# Editing a minibinder against a Cytophagales aldolase

Our starting design was a helical minibinder of 84 residues, resting against a helix near the C-terminus of its target. That target was the bifunctional 4-hydroxy-2-oxoglutarate aldolase/2-dehydro-3-deoxy-phosphogluconate aldolase from Cytophagales. All the structures and binding effects here were computed, and it would take experiments to confirm them.

The target sequence: MARFDKNTTLAQVSATGLVPLFTHNDLDICLGVLRACYAAGVRVFEFTNRTENSYTNFKELISIAETEMPEMILGIGTIYDAATAKKYIEIGTNFIVAPIMNPEVGAVCQEAGIPWMPGVMTVTEIYNARVAGAEFIKVFPGEVLGPAFVKALKGPMADVQVMVTGGVSPTSESLKTWFGAGATAVGIGSQLVPKEVLASKNFAEVTNIVGYALNIIKELKA

The starting binder: SSSFIKKFLSLDYPTARKVQELAEAGDNEAAKELLREGAGIDVEDAEAEIKETGMSEEEAEKLKEKNNGNLLLVLLVYALFRSR

In silico complex, binder last:
Amino acid sequence: MARFDKNTTLAQVSATGLVPLFTHNDLDICLGVLRACYAAGVRVFEFTNRTENSYTNFKELISIAETEMPEMILGIGTIYDAATAKKYIEIGTNFIVAPIMNPEVGAVCQEAGIPWMPGVMTVTEIYNARVAGAEFIKVFPGEVLGPAFVKALKGPMADVQVMVTGGVSPTSESLKTWFGAGATAVGIGSQLVPKEVLASKNFAEVTNIVGYALNIIKELKA
Amino acid sequence: SSSFIKKFLSLDYPTARKVQELAEAGDNEAAKELLREGAGIDVEDAEAEIKETGMSEEEAEKLKEKNNGNLLLVLLVYALFRSR
């Protein structure tokens, strides 16, 4: 059962503007990254269903976050179908992110009262996602579509809320480009957790990197 | 918004981190040079900008005491706290 209501989750995505995404088979590494992001000021975090241990690790992360990181809105990404969505809903995901727009996943999220953020590459997919109940659209992959796609959406769909994922760097130049084009938030993965930092388990450095990105976004919104 | 904060955040993270490390170590001249070369920041201009935004001399002195008289650290703390 989700711990946060839909409107709280959607508001936090917009307020922070950054949704880190991460997964690892080792639970201790997942915890280290999650704690580091929370310490930096992250309040919405996307774990991804990409490894053998994703379900087991997510179940543990949900439980631990409830007591240790009470304001962290933890959700699951890389969800393709309704059956998998239901499994994560049962263990308490607060939102579902998908790389595709599958309206059956949308229906399950709607019944559960949680946000569904489907990945889209076309205006038609965005329209169909919104009809199917999506309040926030994942533009993915961002590096293929470019900022011009996001900017163009604002003409016919001025109120569309967009999270750009794929090809977003935690730099002033990249973030200025995407937020300037009209992105509401960005999803950033491996660039927040460089391989050397992860290998040495230097989670304090993850906090520094993520905090710097949040500071850039805050300055852009000021 | 502060010109110092915008210019500082234009640095890539490794360079911004190095500026912080140099200032914390007391290598103020090296930190100032890196700010000038990397972001076009003159620390004296940043000081004037902060005074124009209304930080009192009393507030500035308290920050200097907390940072062992290191003015560059004062500017970084002020910029980061104000943006929060």

Let's get our bearings at the target's Y212. Binder residues F8, L9, Y13 and A16 surrounded its ring, and the backbones of F8, L9 and L11 hydrogen-bonded to it. To one side, the target's E205 formed a hydrogen bond with binder Y13 and a salt bridge with binder R17. To the other, binder I5, K6 and L9 lay against the target's E219.

Each variant was made from the best binder so far, which I'll call the parent.

## 1. A79V

Per the model, A79V probably enhanced recognition of the target by a wide margin. This alanine, in the binder's sixth helix, had no lasting target contact, whereas the valine hydrogen-bonded through its backbone to the target's N215. Any side-chain effect was presumably indirect, with the extra bulk perhaps settling the helix against the target. This variant became the parent.

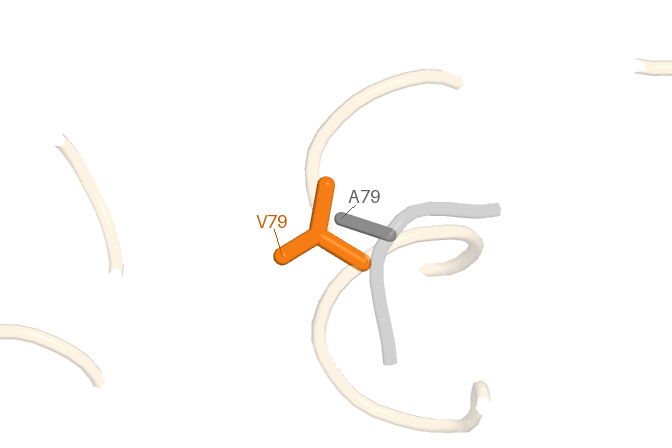
A79V, with the old binder laid onto the new pose, the old side chain gray and the new one orange; target residues, blue in close-ups, were too distant to draw. Dashes in these pictures mark polar contacts in a single prediction; the discussion ignores those that don't recur across predictions.

## 2. R82P

R82P was predicted to be strongly unfavorable for binding. In the binder's tail, the arginine had formed a salt bridge with the target's E219, despite the positive charge of target K218 nearby. Proline only grazed target N215. Losing the bridge and constraining the backbone could both have hurt, and the edit was dropped.

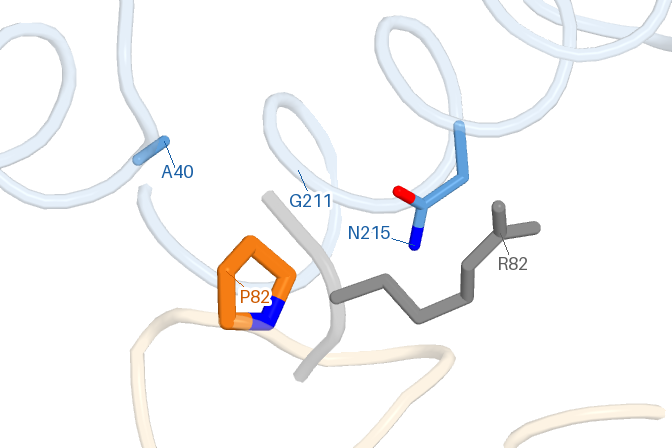
R82P near target A40, G211 and N215, with the old binder laid onto the new pose.

## 3. Y13F

For the Y13F variant, the predicted affinity declined sharply. The tyrosine, in the binder's second helix, had nestled against target E205, N208, I209 and Y212 and hydrogen-bonded to E205. With phenylalanine, the binder could not be placed reliably. Only a hydroxyl had been removed, which suggests that its bond to the carboxylate helped anchor the binder. The parent kept Y13.

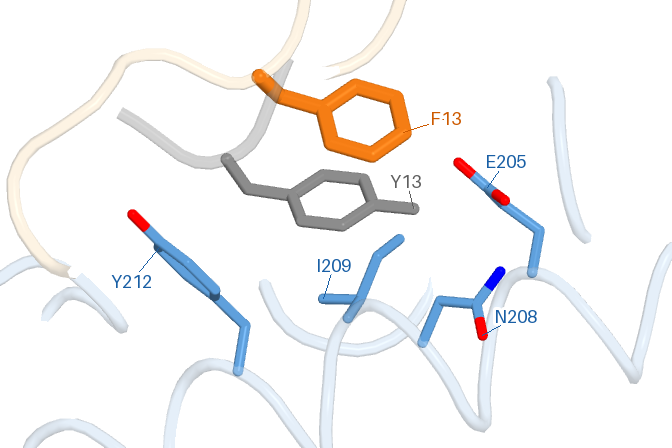
Y13F laid onto the parent's pose, beside target E205, N208, I209 and Y212.

## 4. A46P

According to the model, A46P probably left recognition intact. Neither residue made steady contact with the target from this position in the binder's fourth helix. Proline often disrupts helices, but no clear cost appeared here. The parent stayed the same.

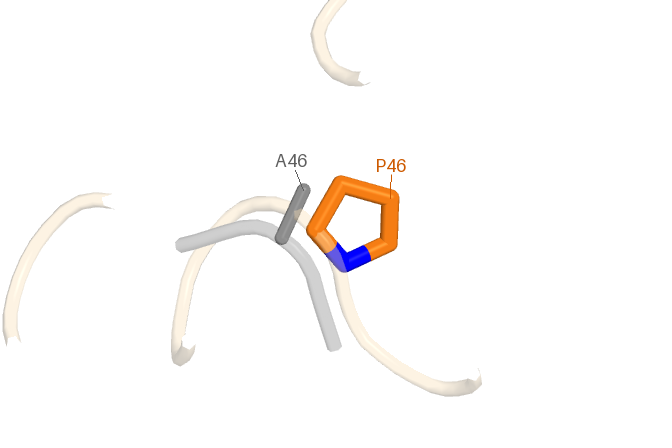
A46P, with no target residue near enough to draw.

## 5. S10T and R82P

Together, S10T and R82P were computed to be unfavorable for binding. At position 10, in the binder's first helix, serine and threonine both just brushed the target's S172. Proline at 82 again removed the salt bridge to target E219. Given its effect alone, R82P was the likelier cause. Neither edit was kept.

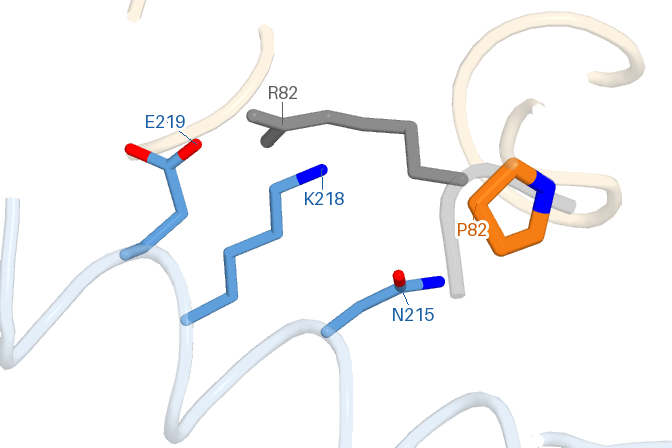
R82P with target N215, K218 and E219.

## 6. L80N

With L80N, the modelled affinity fell steeply. The leucine, in the binder's sixth helix, had leaned on target Y212 and made a backbone hydrogen bond to target N215. Asparagine retained only a faint contact with N215. A small polar side chain was probably a poor substitute for a large hydrophobic one, and the parent stood.

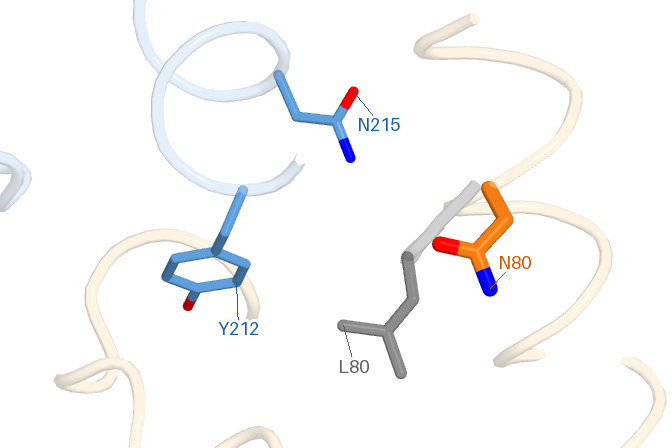
L80N beside target Y212 and N215.

## 7. N68G and L76I

Per the model, N68G with L76I probably enhanced recognition. Neither binder position, 68 in a loop or 76 in the sixth helix, held a target contact before or after. Elsewhere, binder S83 gained a hydrogen bond to the backbone of target G211. Binder F8 also regained its packing against target Y212, though that had happened in losing variants too. The edits may have adjusted the binder's shape, but we can't separate their effects. Both were carried forward.

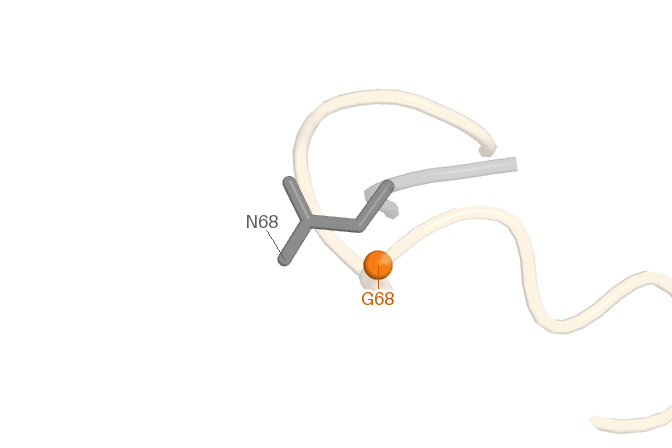
N68G, with no target residue within drawing range.

## 8. S83N

S83N was predicted to be roughly neutral for binding. This serine in the binder's tail had hydrogen-bonded to the backbones of target A40 and G211, and through its own backbone to N215. Asparagine bonded to N215 alone. Apparently the serine's particular bonds were replaceable, but the parent kept S83.

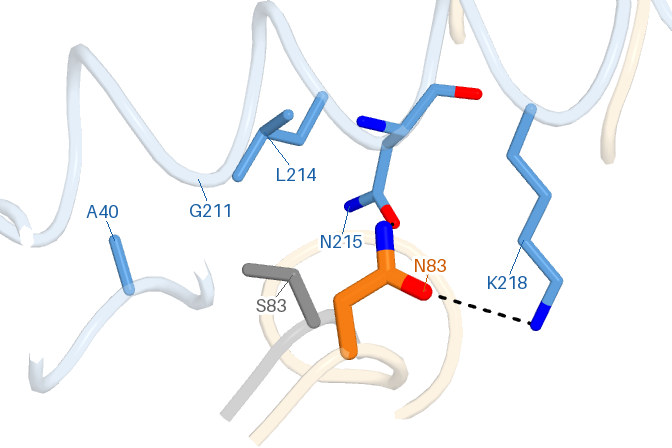
S83N among target A40, G211, L214, N215 and K218.

## 9. K6Y

For the K6Y variant, the computed affinity declined. In the binder's first helix, lysine's glancing contact with target E219 gave way to an equally light one between tyrosine and target K176. Farther off, binder F81 lost contact with target N208, and binder S83 lost its bond to target G211. A positive charge near E219 may have helped seat the binder. The edit was discarded.

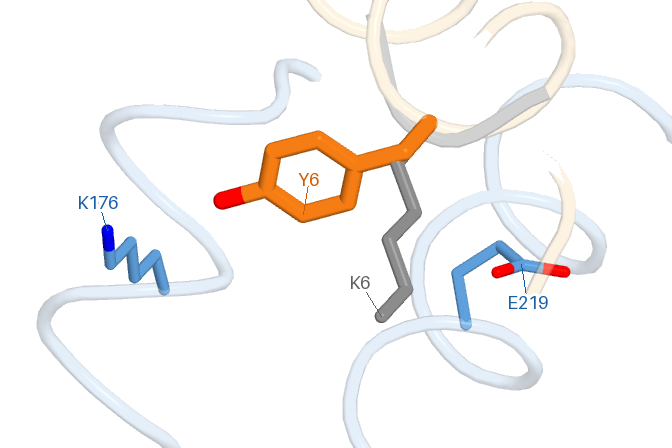
K6Y with target K176 and E219.

## 10. Y13D and R84Q

In the model, Y13D with R84Q probably impaired recognition severely. Binder Y13 had lain along the target helix from E205 to Y212, while binder R84 touched target T207 and hydrogen-bonded to N208. The variant had no dependable placement, so its contacts were unknown. I suspect the aspartate, which removed the ring and would have put a negative charge beside E205, although this pair didn't isolate it. Both edits were dropped.

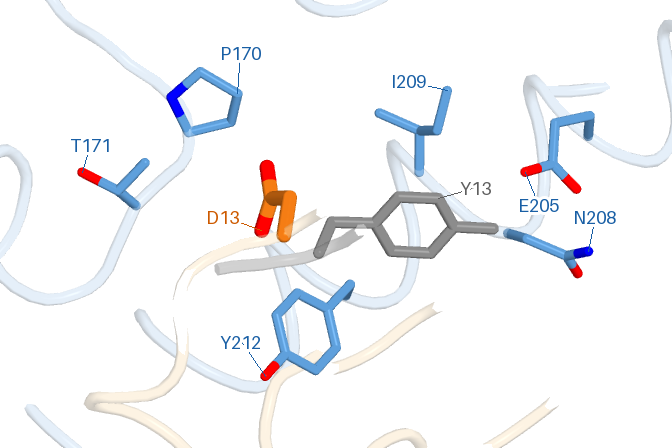
Y13D laid onto the parent's pose, with target residues including E205, N208, I209 and Y212.

## 11. F8H

F8H was predicted to be highly unfavorable for binding. The phenylalanine, in the binder's first helix, had pressed against target Y212 and bonded to it through the backbone. With histidine, the binder's position became uncertain. The smaller, more polar ring was probably less suited to this hydrophobic contact, and F8 stayed.

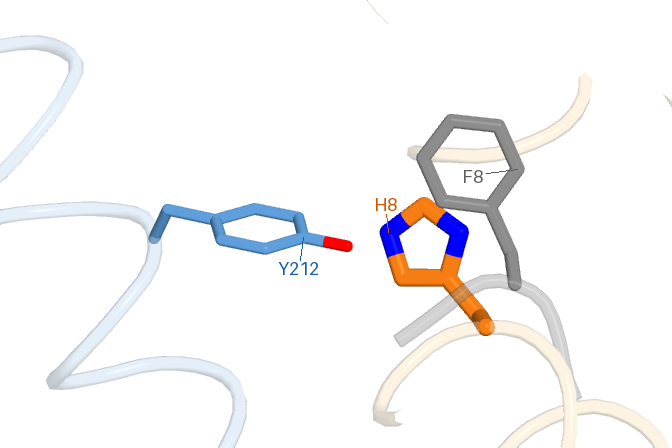
F8H laid onto the parent's pose, next to target Y212.

## 12. F8Y and L80G

With F8Y and L80G together, the expected affinity dropped. Tyrosine at binder position 8 preserved both interactions with target Y212. Glycine at 80 lost leucine's contact with that ring, while making a backbone bond to target N215. The binder's tail also lost R82's salt bridge to target E219 and S83's bonds to target A40 and G211. Glycine may have loosened the sixth helix, though neither edit was tested alone. The parent was unchanged.

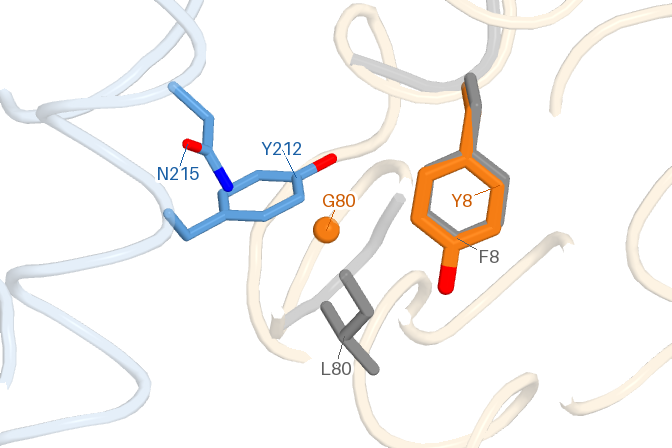
L80G and F8Y with target Y212 and N215.

## 13. F4Y

Per the model, F4Y probably impaired recognition. Neither side chain engaged the target from this spot in the binder's first helix, although binder F81 lost its contact with target N208. The contacts offered no direct explanation, and the edit was left behind.

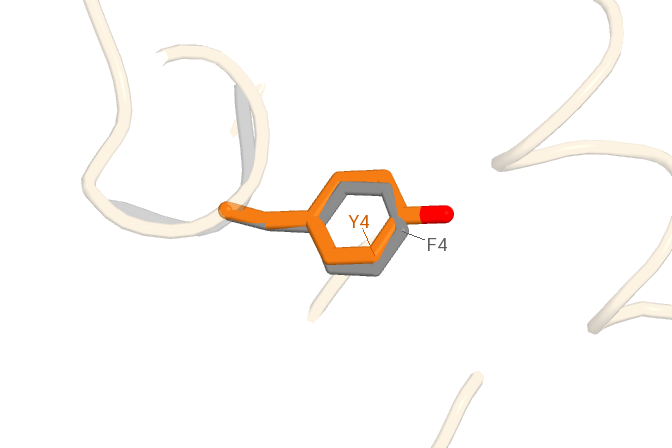
F4Y, with no target residue close enough to show.

## 14. L9M

L9M was computed to be very unfavorable for binding. From the binder's first helix, leucine had fitted against target Y212, N215, I216 and E219. Methionine kept those contacts except for E219. So large a cost suggests that leucine's branched shape mattered as well as its hydrophobicity. The parent retained L9.

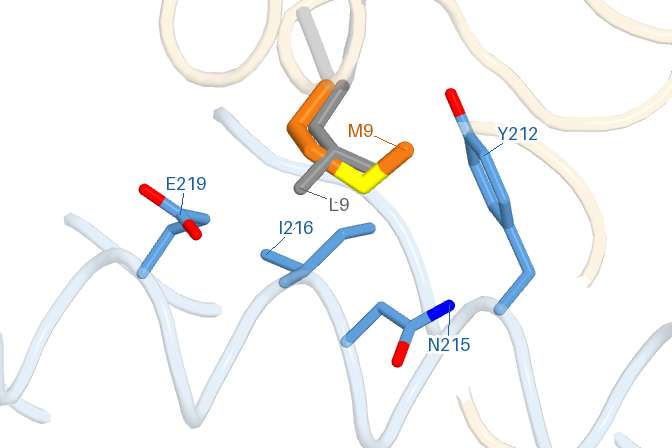
L9M against target Y212, N215, I216 and E219.

## 15. G38K and S83N

For G38K with S83N, the predicted affinity held about steady. Position 38, in the binder's third helix, had no persistent target contact either way. Asparagine at 83 traded serine's bonds for hydrogen bonds to target N215 and K218, again suggesting that more than one polar arrangement could serve. Neither edit was adopted.

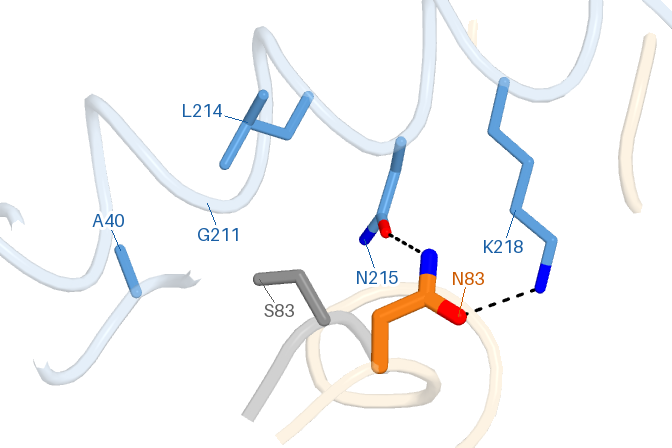
S83N surrounded by target A40, G211, L214, N215 and K218.

## 16. L35M, L80M and R84Q

By the model's estimate, L35M, L80M and R84Q together probably enhanced recognition. Position 35, in the binder's third helix, remained outside the interface. Methionine at 80 exchanged leucine's contact with target Y212 for a backbone bond to N215. Glutamine at 84, like arginine, touched target T207 and hydrogen-bonded to N208. These contacts didn't single out a cause, and all three edits were kept.

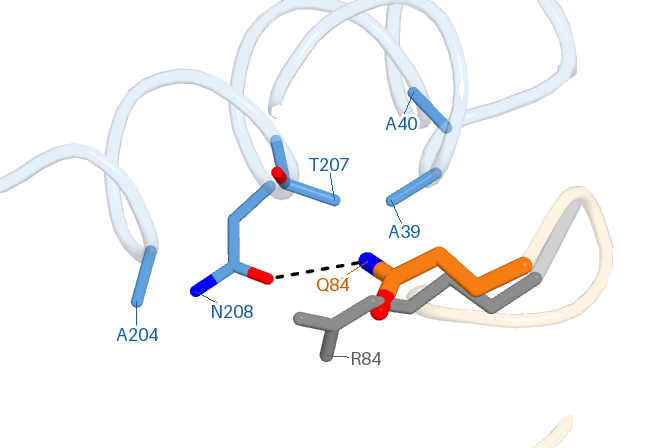
R84Q with target A39, A40, A204, T207 and N208.

## The final design and what the target wants

That last variant was the best overall, with predicted binding far better than the starting design's. It carried L35M, N68G, L76I, A79V, L80M and R84Q.

The final binder: SSSFIKKFLSLDYPTARKVQELAEAGDNEAAKELMREGAGIDVEDAEAEIKETGMSEEEAEKLKEKNGGNLLLVLIVYVMFRSQ

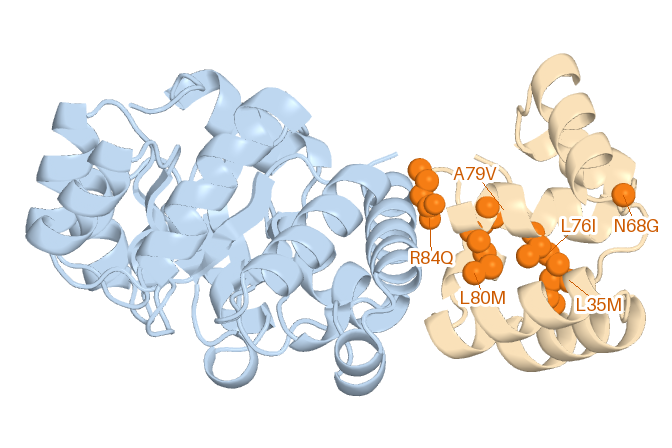
The whole final complex, with the target pale blue, the binder pale orange and side chains that differ from the start as orange spheres.

So what should we take away? The predictions favored a binder that covered the target helix from E205 to E219, centred on Y212. On the binder, that meant a hydrophobic aromatic ring at 8, leucine at 9 and tyrosine, hydroxyl included, at 13. Binder R17, which was never edited, and R82 paired with the glutamates at either end, and lysine was preferred to tyrosine at 6.

Near the target's N215, the predictions favored valine at binder position 79, the only gain traced to a single edit, and a large hydrophobic residue at 80. Both bonded to N215 through their backbones. Binder positions 83 and 84 accepted more than one hydrogen-bonding side chain.

The changes to avoid, on these predictions, were histidine at 8, methionine at 9, the loss of tyrosine at 13, a small or polar residue at 80 and proline at 82. Even outside the interface, at binder position 4, they favored keeping phenylalanine over tyrosine.